# Nanobody replacements against a surface-adhesin protein E-like domain

The binder covered a patch of strands and adjoining loops on a surface-adhesin protein E-like domain-containing protein from Betaproteobacteria. The surface mixed charged, polar and hydrophobic side chains with exposed backbone.

Target: MLGIAVCLLAAPGWANGPWEVVLETPAEVVAVDRSSLRRDTHRVSFRERRSLRGGQLDAYSQRPLREVLVKRVIDCRTRRIATLSNAVFSNDDALVEHRAVHLSDAVWKSVRQDDPVFRQVCGGS

Starting nanobody: EVQLVESGGGLVQPGGSLRLSCTTSTSFDDPLEEGWYRQAPGKQRELVASITSGGSTNYADSMKGRFTISRDNARNTVFLEMNNLTTEDTAVYYCNAKVEDPFGINFSYWGQGTQVTVSS

In silico complex, binder last:
């Protein structure tokens, strides 16, 4: 109960420790692995987990999907984000898809300043 | 989330024509491939026609020459023109969309279906 009563009221982190939920919608829960953050000047790479809330089907196999693990990089100066790899899992934990690209081949997209992932990753930079 | 809204179904006489429309709402990138499937009572769902984002079309053999699929990208709408309809074409017609989300993950979505009934 300590003077840090807020600490006692804090929700448990994601099931395996370092995952922090940054967005929850009817379609998905997005969490960032805080221990995976690696900063190189204005760029921060990190792992992200997307827990799918059902109804999403893989485009080609039509298998129900449960989870996507993603490695991403954000350029915090320019507000650009890229996906470096993903691993896509079905409801029965089978790997449905795995892709990775070199940073030099990555596709960069704009990210909004109010984006929860951007704020979590770039908020201290 | 992608939502698909079908329209254009209904009752038509044999030899008649119908045009089905499917509009995708999208918070993702452009669709990869869209298509129409149908399911008659007591039968399995079957492909009618599909169209890729590049414009390539594919038709089930029994639909050749009678049905035409097309897309209006500005309106996010896919059409199925059905001509020379017979009672064998009576079915619920479903729109399907395969889309890529901003993370590069490919999802499949289905509409609720629209009834097409061909009877005199």

Numbering is sequential along each chain, not by an antibody scheme. All structures and outcomes were computed, and none was measured experimentally. Each variant was built from, and compared with, the working design, meaning the best so far.

## S108Y

The complex between the target and the S108Y variant was predicted to hold far less tightly than the starting one. In the binder's CDR3, Ser108 had paired backbones with target Leu57, lain against Ala59 and hydrogen-bonded to Gln62. The variant could not be placed reliably, perhaps because tyrosine was too bulky there.

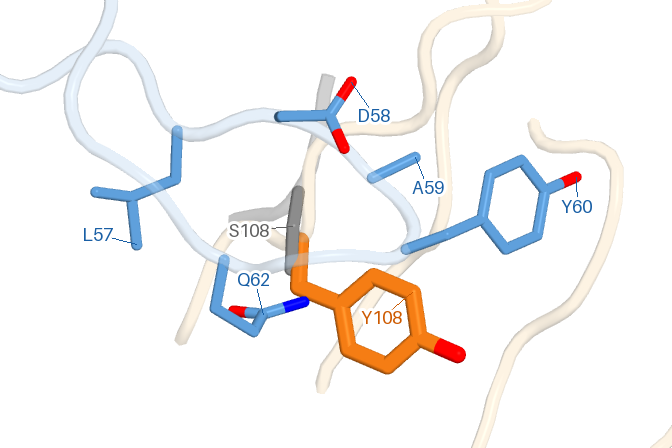
S108Y laid onto the earlier pose near target Leu57, Ala59 and Gln62, with the old side chain gray, the new one orange and target residues blue. In every panel, a dashed line is a polar contact in that particular model; the description keeps to bonds found in a majority of the models.

## N106K

In comparison to the working design, the binder carrying N106K showed a predicted gain in affinity. Lysine kept the backbone hydrogen bond to target Ala59 but lost asparagine's contact with Tyr60, while binder Gly104 lost its bond to target Arg99. These contacts did not explain the gain. N106K was carried forward.

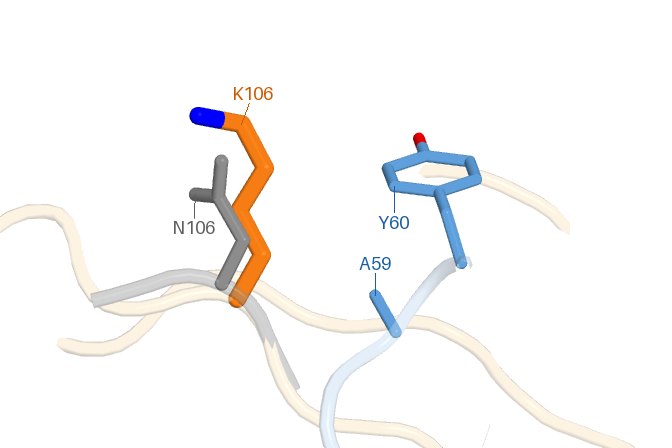
N106K beside target Ala59 and Tyr60.

## P102V, S108D and Y109Q

It seemed from the model that this variant bound far more weakly than the working design. No dependable pose emerged. Besides Ser108, it had replaced Pro102, whose backbone bonded to target Lys109, and Tyr109, which grazed target Gln56.

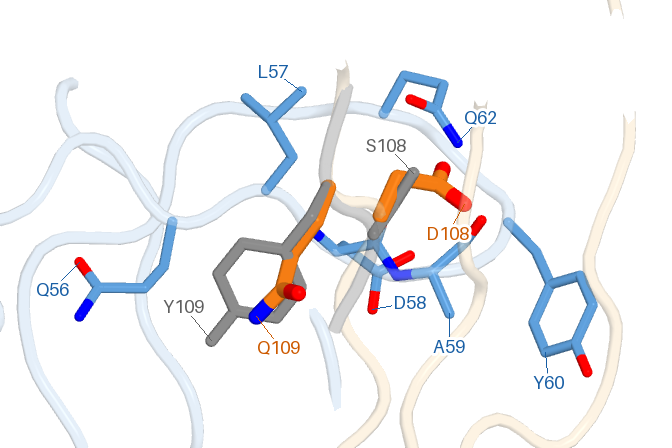
S108D and Y109Q laid onto the earlier pose near target Gln56, Leu57 and Gln62.

## D101T, F103V and F107L

The complex with D101T, F103V and F107L was predicted to be tighter, and all were kept. Thr101 gave up a salt bridge to target Arg50. Val103 retained phenylalanine's contacts with target Arg50 and Arg72, added Val70, and bonded through its backbone to Asn86. Leu107 kept target Gln56 but lost Leu52 and Leu65.

Elsewhere, binder Gly104 also bonded to target Asn86, and binder Asp30 replaced Pro102 as the partner of target Lys109. Smaller side chains may have let the loop settle closer, though no replacement could be credited alone.

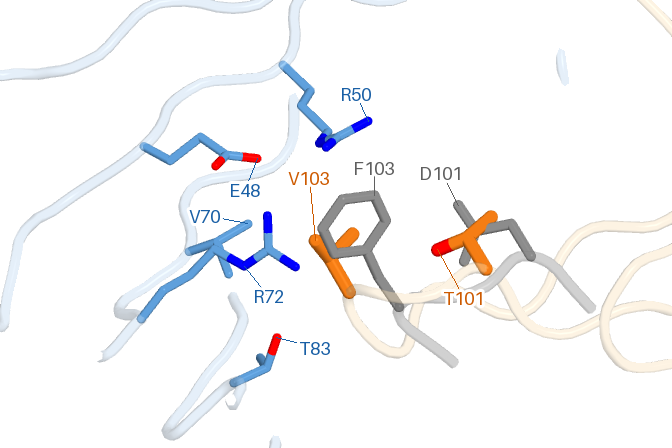
F103V and D101T near target Arg50, Val70 and Arg72.

## K106N

Against the working design, the binder carrying K106N showed a predicted loss of affinity. Asparagine regained target Tyr60, but lost the salt bridge that lysine had by now formed with target Glu97, despite nearby Arg99. Binder Gly104 also lost its bond to target Asn86. Charge pairing may have helped lysine here, although its earlier gain had come without that bridge.

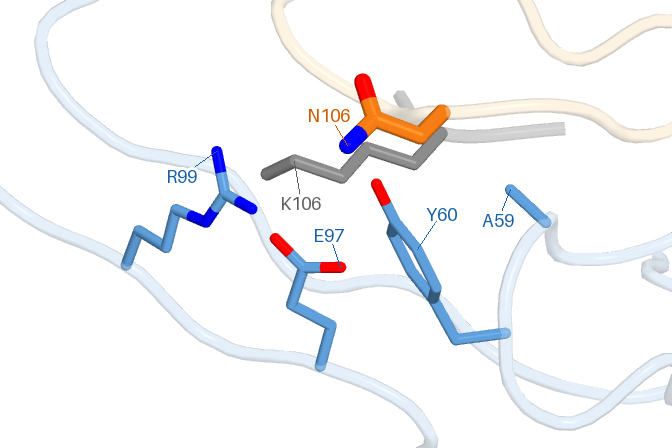
K106N with target Ala59, Tyr60, Glu97 and Arg99.

## K106F, S108A and Y109D

This variant appeared in the model to bind far less strongly, and its position was uncertain. Phenylalanine could not replace Lys106's bridge to target Glu97, and alanine lacked Ser108's hydroxyl, so lost polar contacts were a plausible cause. Binder Tyr109 had made no lasting contact.

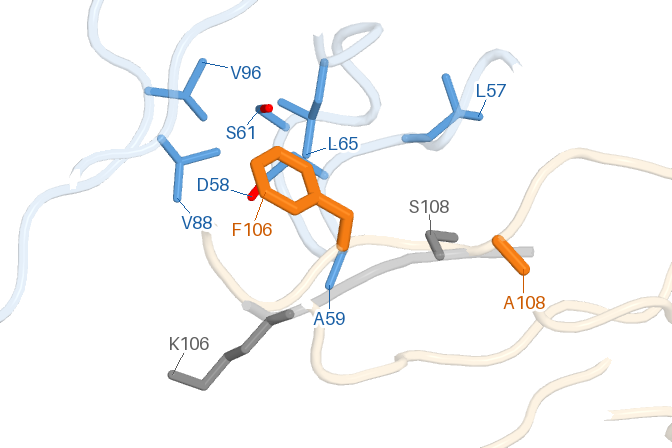
K106F and S108A laid onto the earlier pose near target Leu57, Ala59 and Val88.

## G104I, K106R and S108N

The complex with G104I, K106R and S108N was computed to be far weaker, with no trustworthy pose. Arginine preserved the charge at 106, but all these side chains grew at positions whose backbones had bonded to target Asn86, Ala59 and Leu57. Isoleucine may also have hindered a bend that glycine allowed.

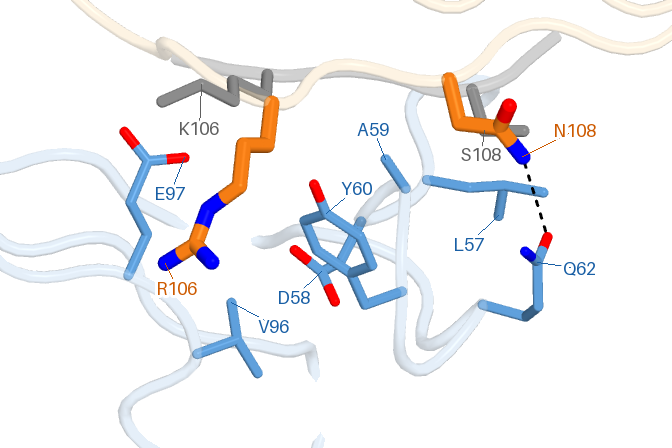
K106R and S108N near target Leu57, Ala59, Gln62 and Glu97.

## K98L, K106L, L107V and S108D

Relative to the working design, this binder showed a large predicted loss of affinity. Its placement was unresolved. Binder Lys98 had rested against target Ala59 and Tyr60, so together with the changes at 106–108, much of the grip on that target loop was altered at once.

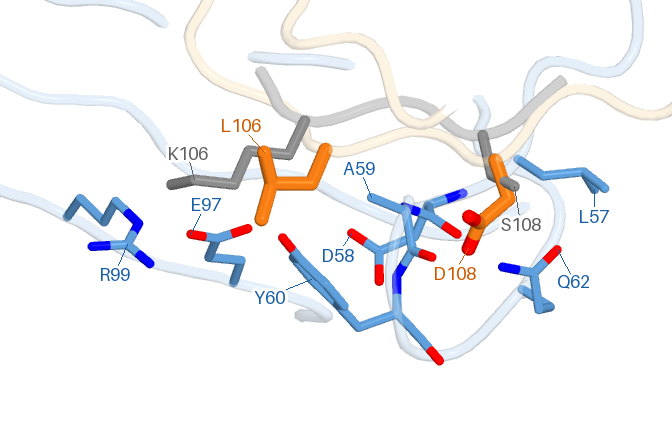
K106L and S108D laid onto the earlier pose near target Ala59, Gln62 and Glu97.

## D30T, L32I, P102D and I105V

The model suggested that this variant bound more strongly, and it became the working design. Where proline had only brushed the target, Asp102 formed salt bridges with target Arg50 and Arg72. Val105 touched target Val88 as well as Val68. In CDR1, Thr30 lost the bridge to target Lys109, while Ile32 still just grazed Tyr60. An acid facing the arginines was an attractive explanation, but was not tested alone.

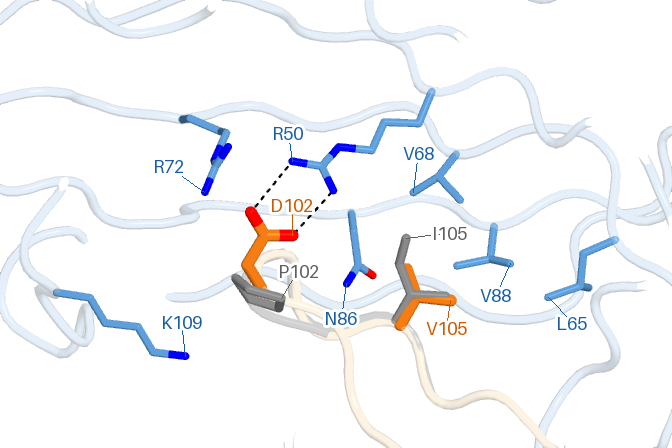
I105V and P102D near target Arg50, Val68, Arg72 and Val88.

## D102E, V103A, V105R and Y109R

The complex with these replacements was predicted to be much weaker and could not be modelled reliably. Alanine trimmed binder Val103's contact surface, and Arg105 brought charge to a position facing target Val68 and Val88. Either could have disrupted the hydrophobic fit.

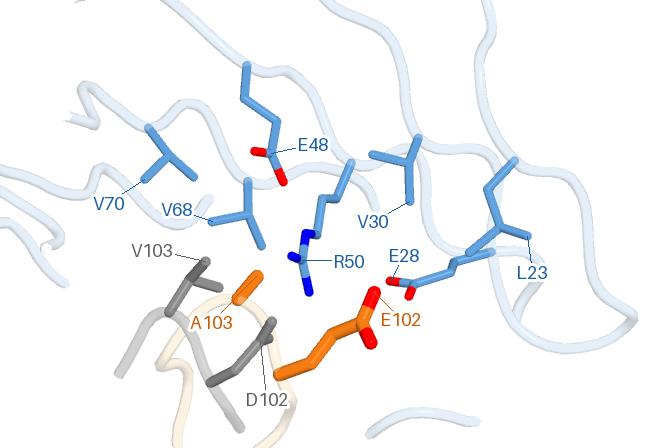
V103A and D102E laid onto the earlier pose near target Arg50, Val68 and Val70.

## D102E, G104Y, V105L and L107D

Compared with the working design, this binder showed a steep predicted drop in affinity. No convincing pose was found. Tyrosine may have crowded the site of Gly104, whose backbone now bonded to target Arg99, and aspartate replaced the leucine lying against target Gln56.

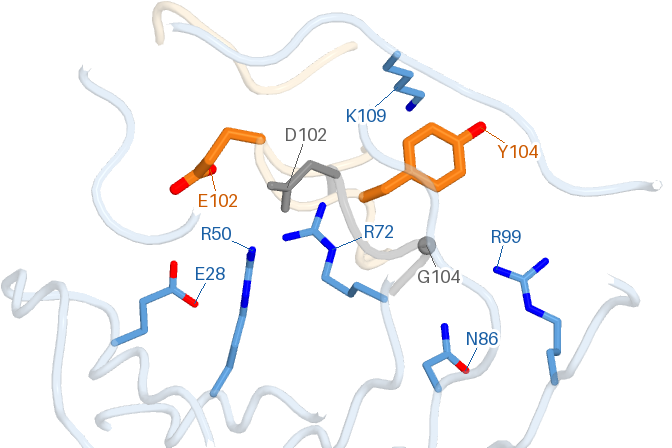
D102E and G104Y laid onto the earlier pose near target Arg50, Arg72 and Arg99.

## S108Y

On this newer background, the S108Y variant appeared in the model to bind far less strongly. Tyr108 kept target Leu57 and Ala59 but lost the hydrogen bond to Gln62. Binder Lys98 left target Ala59 and Tyr60, and binder Lys106 lost its backbone bond to Ala59. Despite some new contacts elsewhere, the ring seemed to have pried the loops apart.

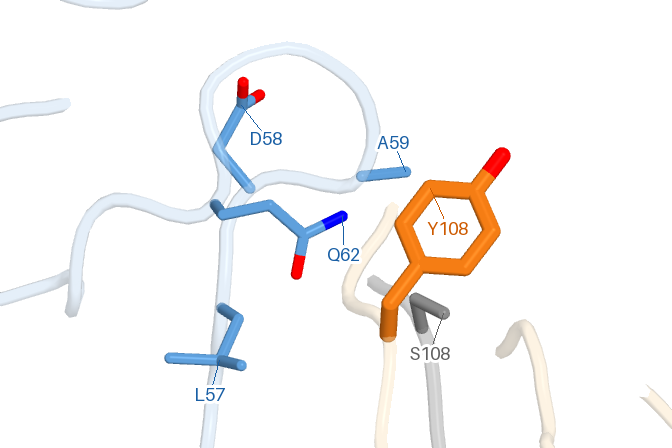
S108Y beside target Leu57, Asp58, Ala59 and Gln62.

## I32L, S108W and Y109W

The complex with I32L, S108W and Y109W was predicted to be far looser, and its geometry was uncertain. Binder positions 32 and 109 had only skimmed the target, making bulky Trp108 the likeliest cause.

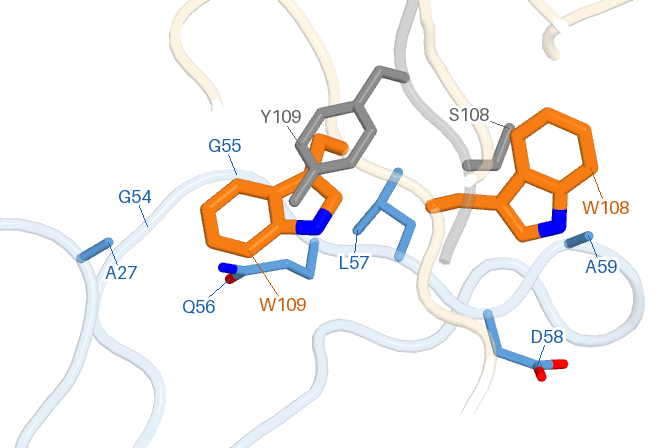
S108W and Y109W near target Gln56, Leu57 and Ala59.

## F28M, V103P, S108Y and Y109H

Next to the working design, this binder showed a large computed loss of affinity, without a dependable pose. S108Y had been costly alone, and proline, lacking an amide hydrogen, may have disturbed the backbone bond from 103 to target Asn86.

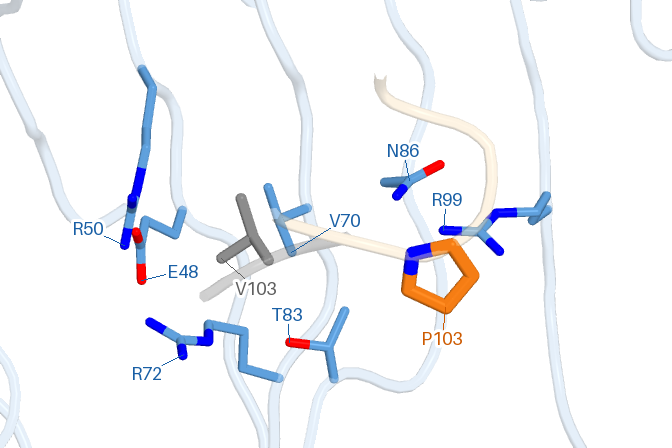
V103P laid onto the earlier pose near target Arg50, Val70, Arg72 and Asn86.

## F28N, T30E, S56R and T57L

This variant seemed, by prediction, to bind about as strongly as the working design. These CDR1 and CDR2 positions made no persistent target contact before or after, which probably explained their tolerance. None was kept.

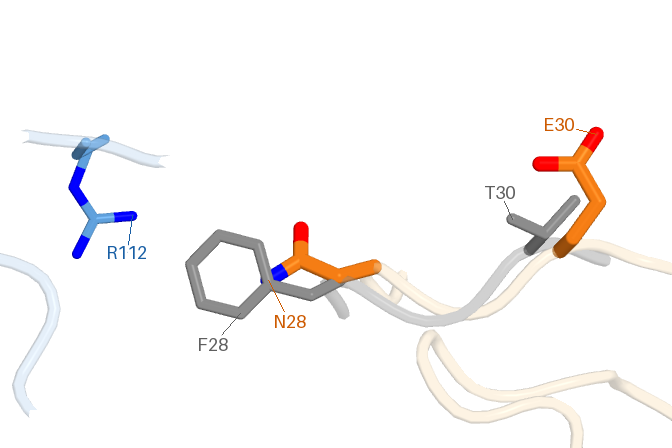
F28N and T30E with target Arg112.

## D102E

The complex with D102E was predicted to be about as tight, so aspartate stayed. Glutamate kept the bridge to target Arg50 and lay against it, but lost Arg72 and approached the like-charged Asp115. This suggested that D102E alone had not caused the earlier large losses.

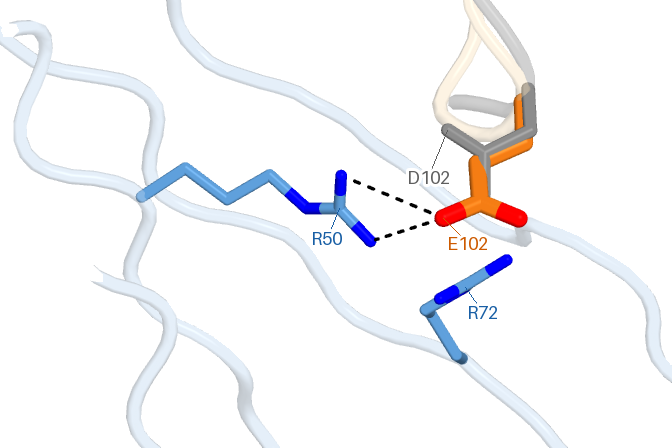
D102E beside target Arg50 and Arg72.

## F28N, P31I, I32L and T101D

In comparison to the working design, this binder showed essentially no change in predicted affinity, and was not kept. Asp101 restored a bridge to target Arg50, while binder Leu107 lost target Gln56. The CDR1 positions stayed marginal. With Asp102 present, another acid may have added little.

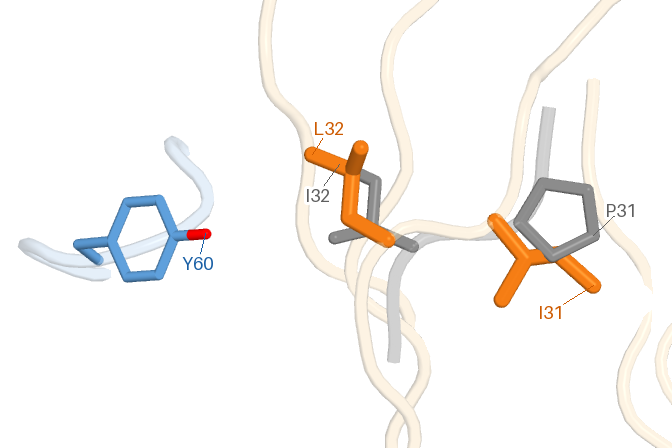
I32L and P31I with target Tyr60.

## What the predictions favored

The best design carried D30T, L32I, D101T, P102D, F103V, I105V, N106K and F107L. It had a confidently modelled interface and was predicted to bind far better than the start.

Final nanobody: EVQLVESGGGLVQPGGSLRLSCTTSTSFDTPIEEGWYRQAPGKQRELVASITSGGSTNYADSMKGRFTISRDNARNTVFLEMNNLTTEDTAVYYCNAKVETDVGVKLSYWGQGTQVTVSS

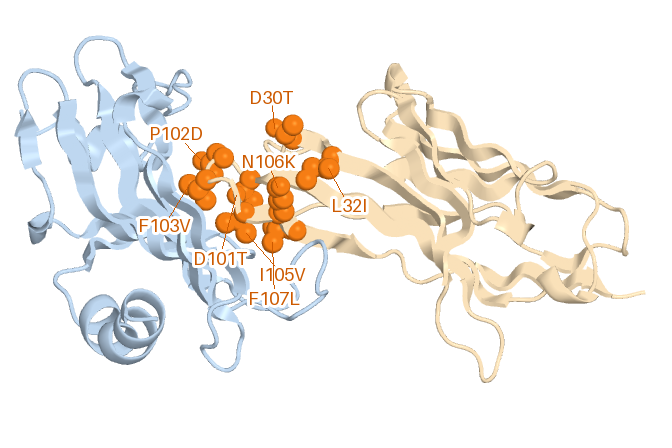
The final complex, with the target pale blue, the binder pale orange and side chains that differ from the start as orange spheres.

CDR3 carried the interface. Against the target's strands, the predictions favored an acid at binder position 102 facing Arg50 and Arg72, and compact hydrophobic residues at 103 and 105 over Val70, Val68 and Val88, with glycine between them. These preferences came largely from combined replacements.

Along the target's loop, the clearest preferences were binder Lys106 over asparagine and Ser108 over tyrosine, their backbones pairing with target Ala59 and Leu57. Binder Lys98, Leu107 and Trp110 completed the contact with target Tyr60, Gln56 and Gln62.

The predictions argued most firmly against bulk at 108, and every variant that replaced that serine fared far worse. Large residues at 104, proline at 103 and charge at 105 or 107 also looked risky, though none was tested alone.